Scientist: Which surface does our minibinder cover on this ASCH domain-containing protein from Actinomycetes?

The target sequence: MRILTVRQPYAWQIIHGDKTIENRTRNIAGTYRGPVAIHAALKPDMDALRDVPTRNLPGIPRIHHYGAILGVVDLIGVHHDKECECSCSVWALPVHFHLHLQNPQALDSPIEYTGALGLRTITDESIIERLG

The starting binder: MKSKKEIRKIIERLMKALKGDAETQKEGLREIIEFAADSDDEVYQRLAKHARKFVKKLDGSPDEISFSDQLRFHLLARFYLKEAKQ

Here is the predicted structure of the unmutated complex.
């Protein structure tokens, strides 16, 4: 099981919303395809939380979880934006690699976990069992 | 073709407008759309395409604008602001 750290509120959008693409300036997945735990970073995107209006938002939590695994997705593909020119998703950014995610499975309760850079492997078997 | 400084100011005004009500948002979005109509830069044409879609939704169903809609556009606008600063 690999883990991917994403800032809130984007981590919530991957698990509970419609965000099927993660944007990265490098191909952090290499050739890996398969299950990925989505970890909400300890530090959020503060500009997004402050500046994006929250009107008309039924179902979005008023308080996000931080420093915790929210759920698991399947990483099914990776390509650079030059191949699709942002046509693959409404979430796609120019000049980035687009990591394609599907089948989000939310945990009943988030699991506190220390994040990591890139796409790291979880080695704690008790954590891996709780994700399964 | 406008300078990078002029482009940056237009996007900064858009970022401020996006915090406001629907009419304020539309004013900022229309400024980006108008700028892109006079620009040869394909990078900003992508932003204008998304701005046109957002204006259409604001005109049709403003109460149905979701947090996700606004978050996506905020993220995209911030990307272009960083590009204009370089």
């Amino acid at each position: 099981m690999r883990i991917l750290t994403v800032r809130q509120p984007y981590a919530w959008q991957i698990i509970h919303g419609d965000k099927t693409i993660e944007n990265r300036t490098r191909n952090i997945a290499g050739t890996y395809r398969g299950p990925v735990a989505i970890h909400a970073a300890l530090k959020p995107d503060m500009d997004a939380l402050r500046d994006v209006p929250t009107r008309n938002l039924p179902g979005i939590p008023r308080i996000h979880h931080y420093g915790a695994i929210l759920g698991v997705v399947d990483l099914i593909g990776v390509h650079h934006d030059k191949e699709c020119e942002c046509s693959c998703s409404v979430w796609a950014l120019p000049v980035h690699f687009h990591l394609h995610l599907q089948n989000p499975q939310a945990l009943d309760s988030p699991i506190e976990y220390t994040g990591a850079l890139g796409l790291r492997t979880i080695t704690d078997e008790s954590i891996i069992e709780r994700l399964g | 073709m406008k300078s990078k400084k002029e482009i940056r100011k237009i996007i900064e005004r858009l970022m401020k407008a996006l915090k406001g009500d629907a009419e304020t948002q539309k004013e900022g979005l229309r400024e980006i759309i108008e700028f892109a109509a006079d620009s040869d830069d394909e990078v900003y044409q992508r932003l204008a395409k998304h701005a046109r879609k957002f204006v259409k939704k604001l005109d049709g169903s403003p109460d149905e604008i979701s947090f996700s809609d606004q978050l996506r556009f905020h993220l995209l606008a911030r990307f272009y602001l960083k590009e204009a600063k370089q």

Colleague: It covers a largely hydrophobic patch formed by target P9, Y10, V52, I60, W91 and L93, bordered by the acidic D18, D45, D51 and D81. The binder's fourth helix lies across it, with helices 1 and 3 alongside. Every structure and outcome here is computed, and none comes from an assay. Each mutant is compared with the reference, the best design so far.

Scientist: What does F67Y+L76S do?

Colleague: It is predicted to bind better and becomes the reference. On helix 4, Y67 keeps the phenylalanine's contacts with target P9, V52 and I60 and also reaches L57. Binder position 76 only grazes the target as leucine or serine. A slightly longer aromatic side chain may suit this hydrophobic stretch, though the mutations aren't separated.

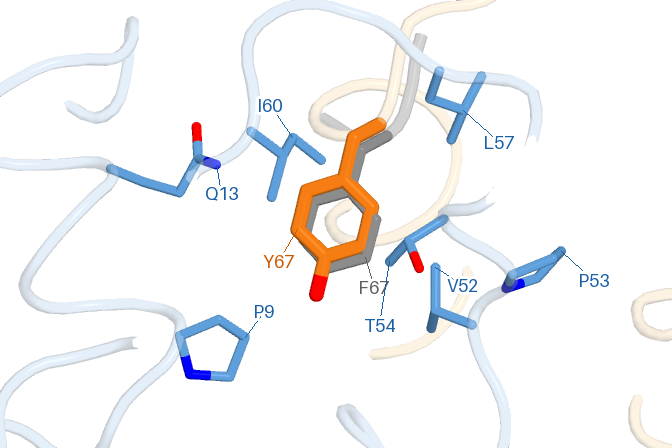
F67Y near target P9, V52, L57 and I60, with the old side chain gray, the new one orange and target residues blue. These views use one predicted model apiece and draw its polar contacts as dashes; some don't hold up in repeat predictions, and the text doesn't count them.

Scientist: How about L18I+R78N?

Colleague: That mutant ranks worse. Binder position 18, on helix 1, stays marginal. R78 on helix 4 forms salt bridges with target D45 and D47, whereas the short, neutral asparagine makes no lasting contact. Losing that charge pairing is the likelier cost.

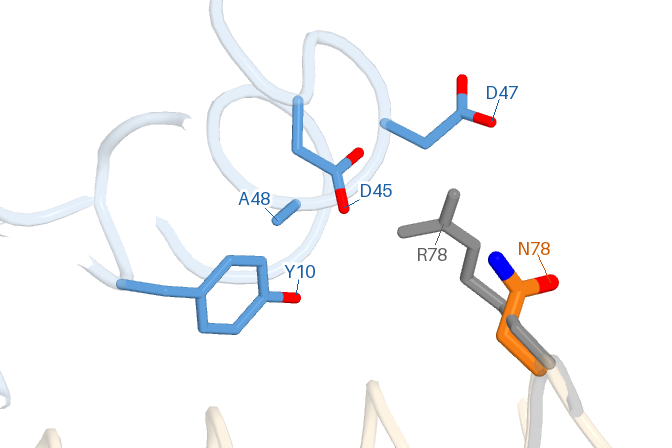
R78N beside target D45 and D47.

Scientist: And S66L+L75W?

Colleague: The modelled interaction gets much weaker. L66, in the loop before helix 4, gains contact with target P58, while W75 meets the same Y10, W91 and L93 as the leucine. The contacts don't explain the drop, although tryptophan may be too bulky there.

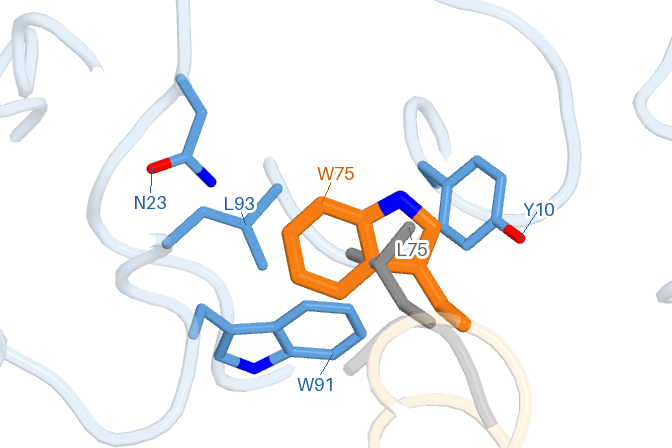
L75W among target Y10, W91 and L93.

Scientist: What happens with Q70F+L71Y?

Colleague: It underperforms in silico. On helix 4, F70 extends from target P53 to V52 and L57, and Y71 gains A48 and V52 but gives up Y10. Meanwhile, binder Y67 loses target P9 and V52, so the new rings may be crowding their neighbour.

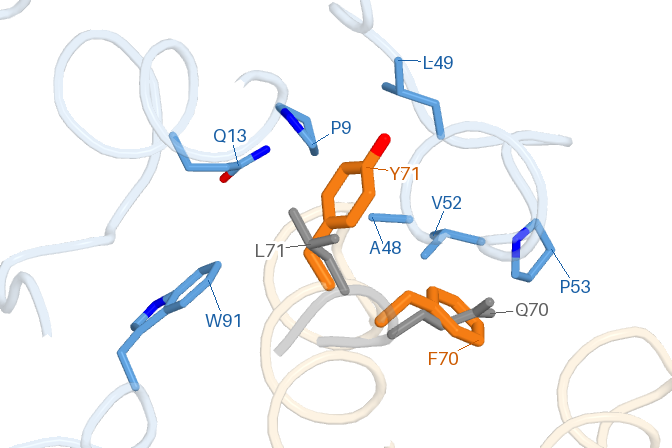
Q70F+L71Y with target P9, A48, V52, P53 and W91.

Scientist: Where does I65V+R72K land?

Colleague: It ranks better and takes over as the reference. Loop residue V65 only brushes the target. K72 on helix 4 keeps the arginine's salt bridge to target D18 and its contacts with V90 and W91, and binder H50 now rests against V90 too. Lysine may fit this edge more comfortably, but the contacts change too little to say.

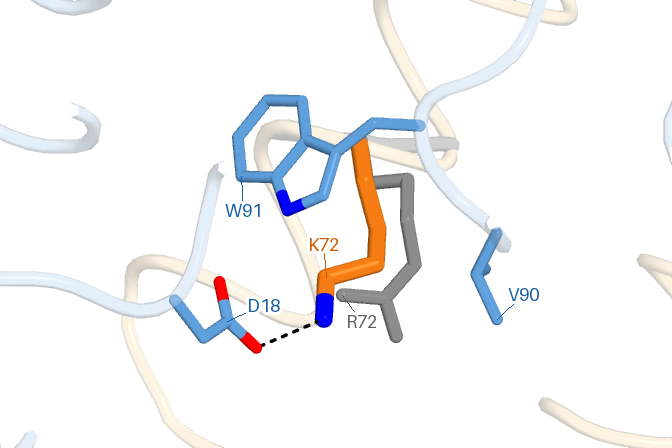
R72K next to target D18, V90 and W91.

Scientist: What of K19Y+Y67N?

Colleague: It is predicted to bind far worse, and the pose shifts. On helix 1, Y19 abandons the lysine's salt bridge to target D51 and moves to P53, N56 and L57. N67 retains only L57, losing the tyrosine's broad hydrophobic contact and its backbone hydrogen bond with target P58. Either loss could unseat the binder.

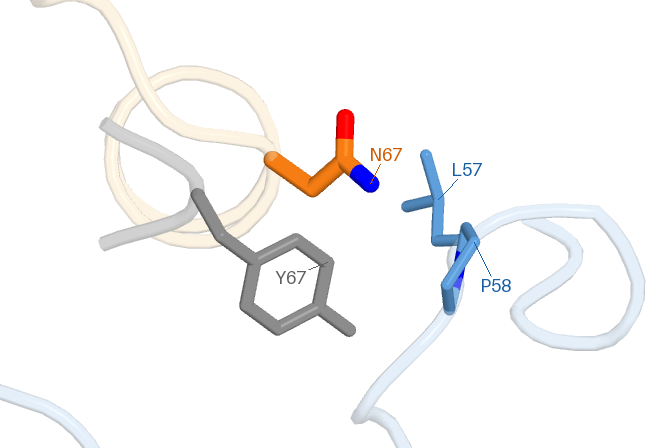
Y67N near target L57 and P58, with the old binder overlaid on the new pose.

Scientist: How does Y67F+K72R fare?

Colleague: Worse in the ranking. Both positions return to their starting residues. F67 loses target L57 and the backbone bond with P58, while R72 keeps the lysine's partners. That suggests Y67, K72 or both contribute to the earlier gains.

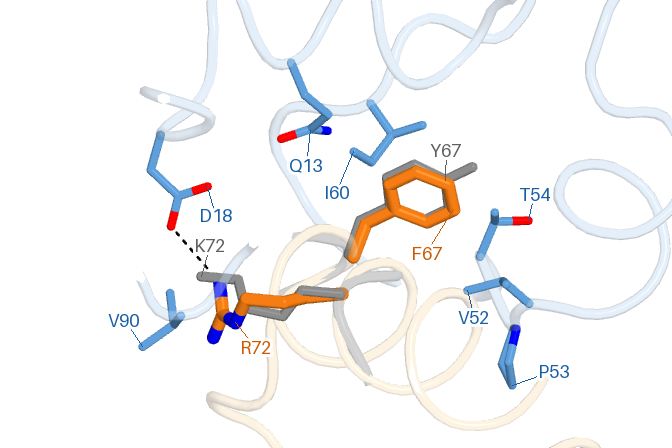
Y67F+K72R with target D18, V52, T54, I60 and V90.

Scientist: And K19G+K72I?

Colleague: It underperforms by a wide margin in silico. Glycine removes the salt bridge to target D51. Isoleucine still lies against V90 and W91 but cannot pair with D18. Hydrophobic contact alone seems a poor substitute for charge along this acidic rim.

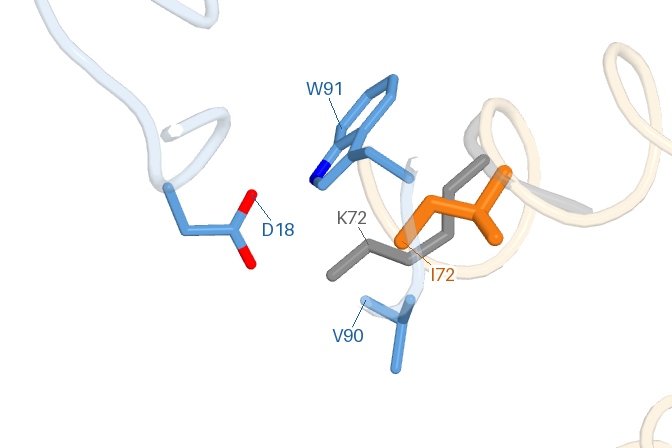
K72I beside target D18, V90 and W91.

Scientist: What does H50Y+Y67L give?

Colleague: A much weaker modelled interaction. Y50 on helix 3 keeps target V90 and adds a hydrogen bond to the C86 backbone. L67 holds L57 and I60 but loses P9, V52, T54 and the bond with P58. Leucine probably covers too little of the surface that the ring spans.

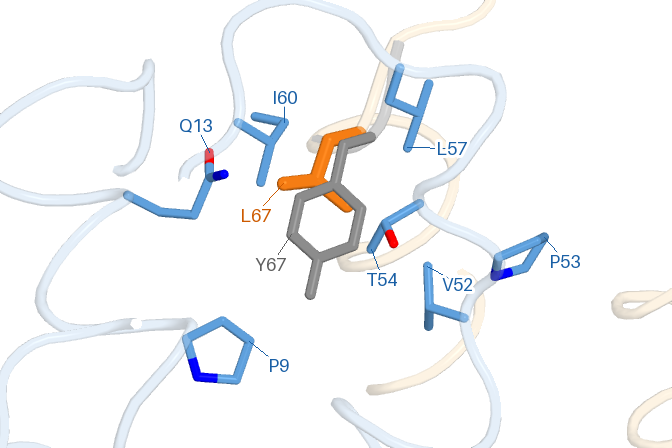
Y67L amid target P9, V52, T54, L57 and I60.

Scientist: How about K53F+K82R?

Colleague: This mutant outperforms the reference in silico and replaces it. Neither binder position, 53 on helix 3 or 82 on helix 4, touches the target consistently before or after. Some contacts even disappear, including binder Y67 with target P9. The interface doesn't explain the gain, which might arise within the binder's own fold.

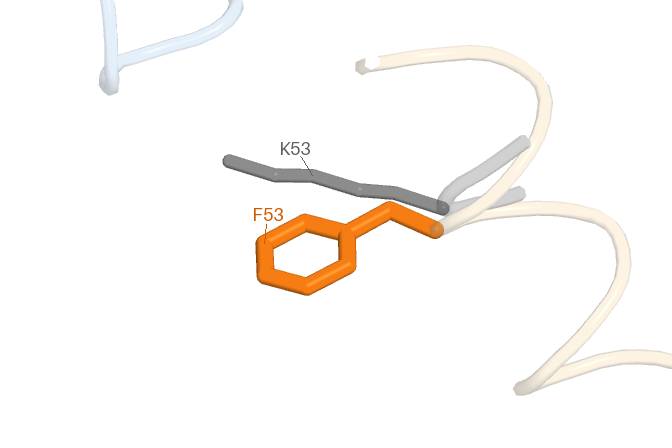
K53F, with no target residue close enough to be drawn.

Scientist: What happens with L18H+K19F?

Colleague: It ranks far worse. Neither new residue on helix 1 engages the target steadily. The salt bridge from binder K19 to target D51 goes, and although binder K16 moves against D51, it apparently doesn't compensate.

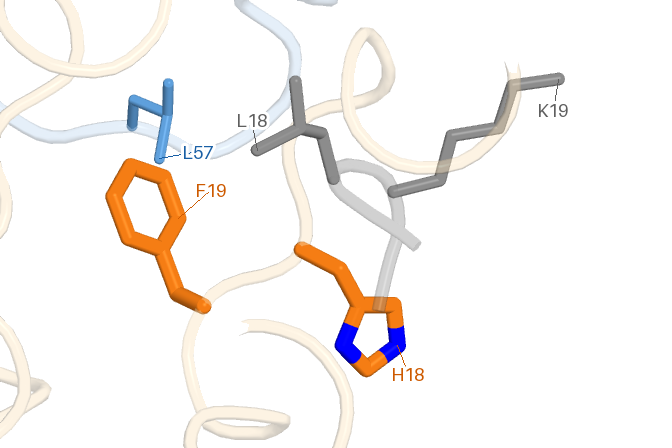
L18H+K19F near target L57, with the old binder overlaid on the new pose.

Scientist: And L71F+F79K?

Colleague: It is predicted to bind far worse, and its placement is too uncertain to read contacts from. In the reference, L71 nestles among target P9, Y10, Q13 and W91, while F79, further along helix 4, covers L93, P94 and H96. Extra bulk at the first site or charge at the second could disrupt that fit.

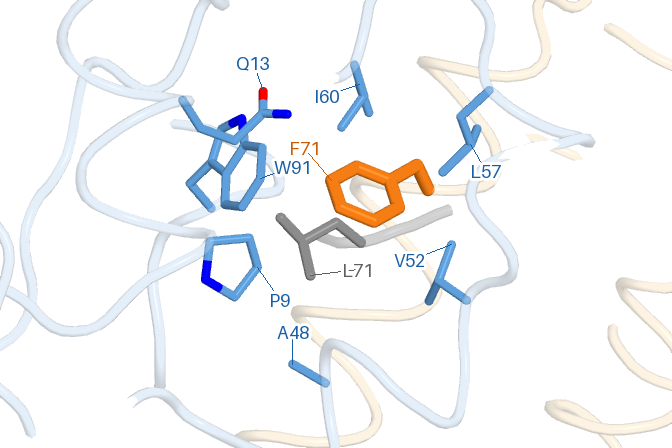
L71F with target P9, Q13, V52 and W91.

Scientist: Where does K19G+L75Q land?

Colleague: The modelled interaction weakens sharply. G19 makes a backbone hydrogen bond to target R55 but forfeits the D51 salt bridge. Q75 keeps target Y10 and L93 and loses W91. A polar amide plausibly suits that hydrophobic site poorly, though the missing lysine may also account for the drop.

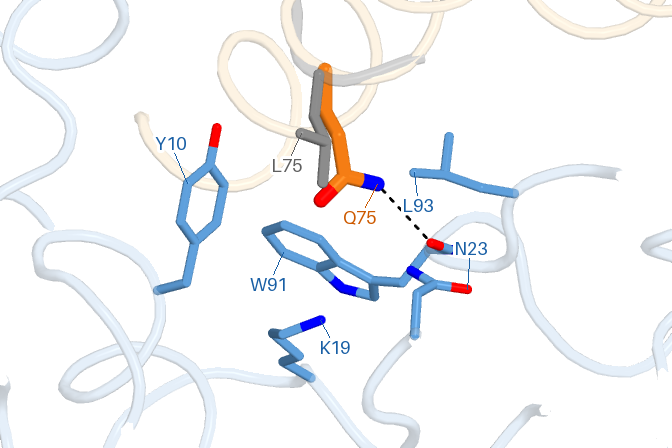
L75Q among target Y10, W91 and L93.

Scientist: What of L14A+R78K?

Colleague: It ranks worse. Binder position 14, on helix 1, has no regular target partner either way. K78 keeps the salt bridge to target D45 and adds D47, but binder K19 loses its bridge to D51. The smaller alanine might loosen helix 1, so K78 need not be responsible.

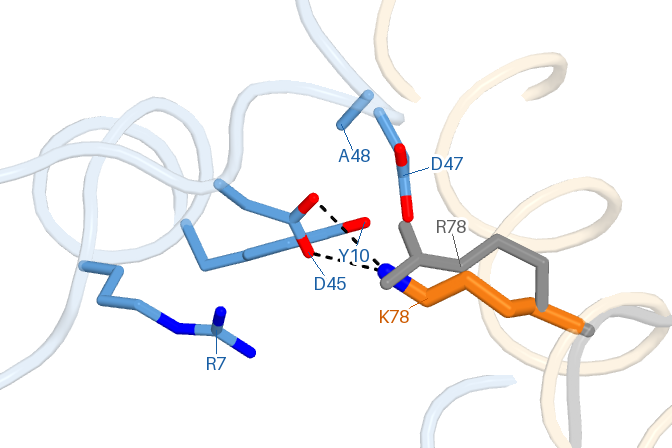
R78K near target R7, D45 and D47.

Scientist: How does D63Q+K72R fare?

Colleague: It underperforms in silico. Binder loop position 63 only skims target P58 in either form, and R72 again keeps D18, V90 and W91. The contacts offer no explanation, but the comparisons consistently lean toward lysine over arginine at 72, always alongside another mutation.

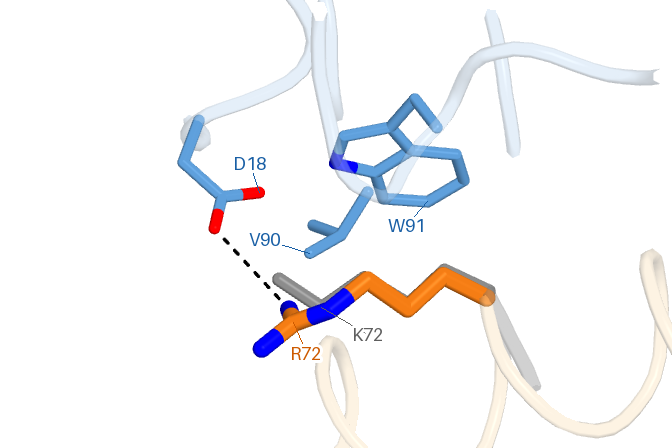
K72R beside target D18, V90 and W91.

Scientist: And Q70A+R78K?

Colleague: That mutant is predicted to bind much worse. Alanine gives up most of the glutamine's contact with target L57, while K78 still pairs with D45. The lost packing may matter, but both mutants carrying K78 rank lower, so lysine could share the blame.

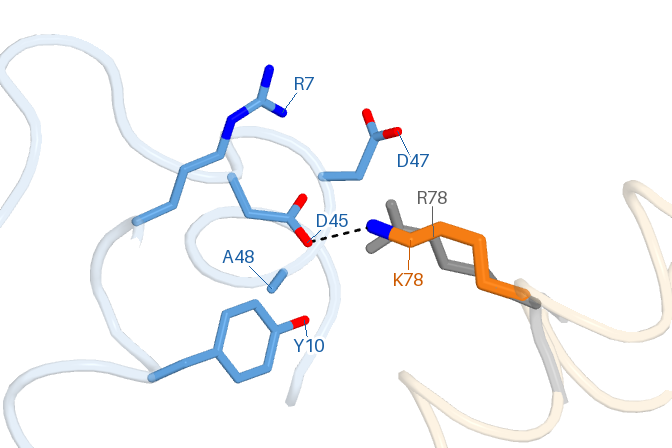
R78K with target Y10, D45 and D47.

Scientist: What does L71F+L75F do?

Colleague: It ranks far worse. Both rings keep the leucines' partners, and F71 adds target A48 and V52. However, binder K19 loses target D51, and binder S68 trades its hydrogen bond to target D18 for one to Q13. Bulkier central residues may push the binder off its polar contacts at the rim.

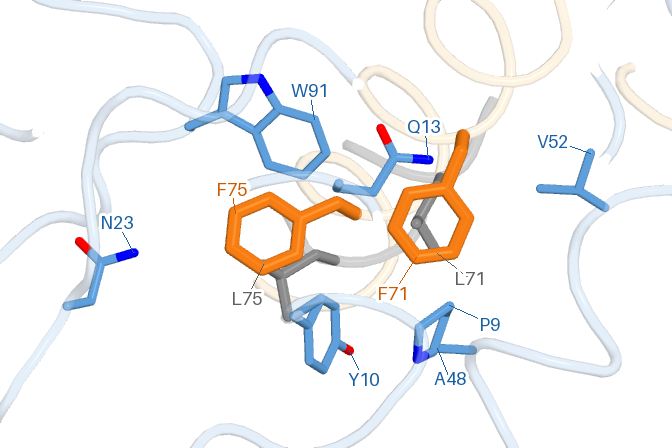
L71F+L75F among target P9, Y10, A48, V52 and W91.

Scientist: Which design comes out best overall?

Colleague: The one carrying F67Y+L76S, I65V+R72K and K53F+K82R. It ranks far better than the start, and its interface is predicted with confidence.

Its sequence: MKSKKEIRKIIERLMKALKGDAETQKEGLREIIEFAADSDDEVYQRLAKHARFFVKKLDGSPDEVSYSDQLKFHLSARFYLREAKQ

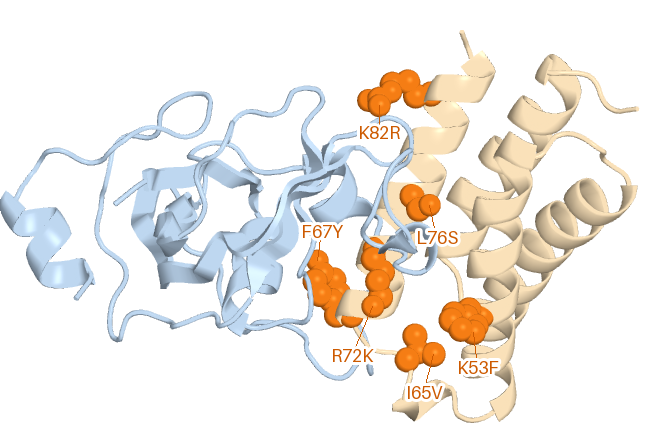
The final complex, with the target pale blue, the binder pale orange and side chains that differ from the start as orange spheres.

Scientist: So what does this target want from a binder?

Colleague: The predictions favor a hydrophobic face on helix 4 with well-matched side chains. Tyrosine at binder position 67 spans target V52, T54, L57, I60 and P61. Leucines at 71 and 75 fit against target Y10 and W91, and F79 covers L93, P94 and H96.

Around that face, they favor positive charges opposite the target's aspartates: binder K19 with D51, K72 with D18, R78 with D45 and R46 with D81. Binder S68 adds a hydrogen bond to target D18, and binder Q70 leans on L57.

The mutations come in pairs, so individual effects remain inferences. Still, the predictions argue against aromatic rings at binder positions 71 and 75, polar replacements at 75 or 79, a smaller residue at 67, and removing the charge at 19, 72 or 78.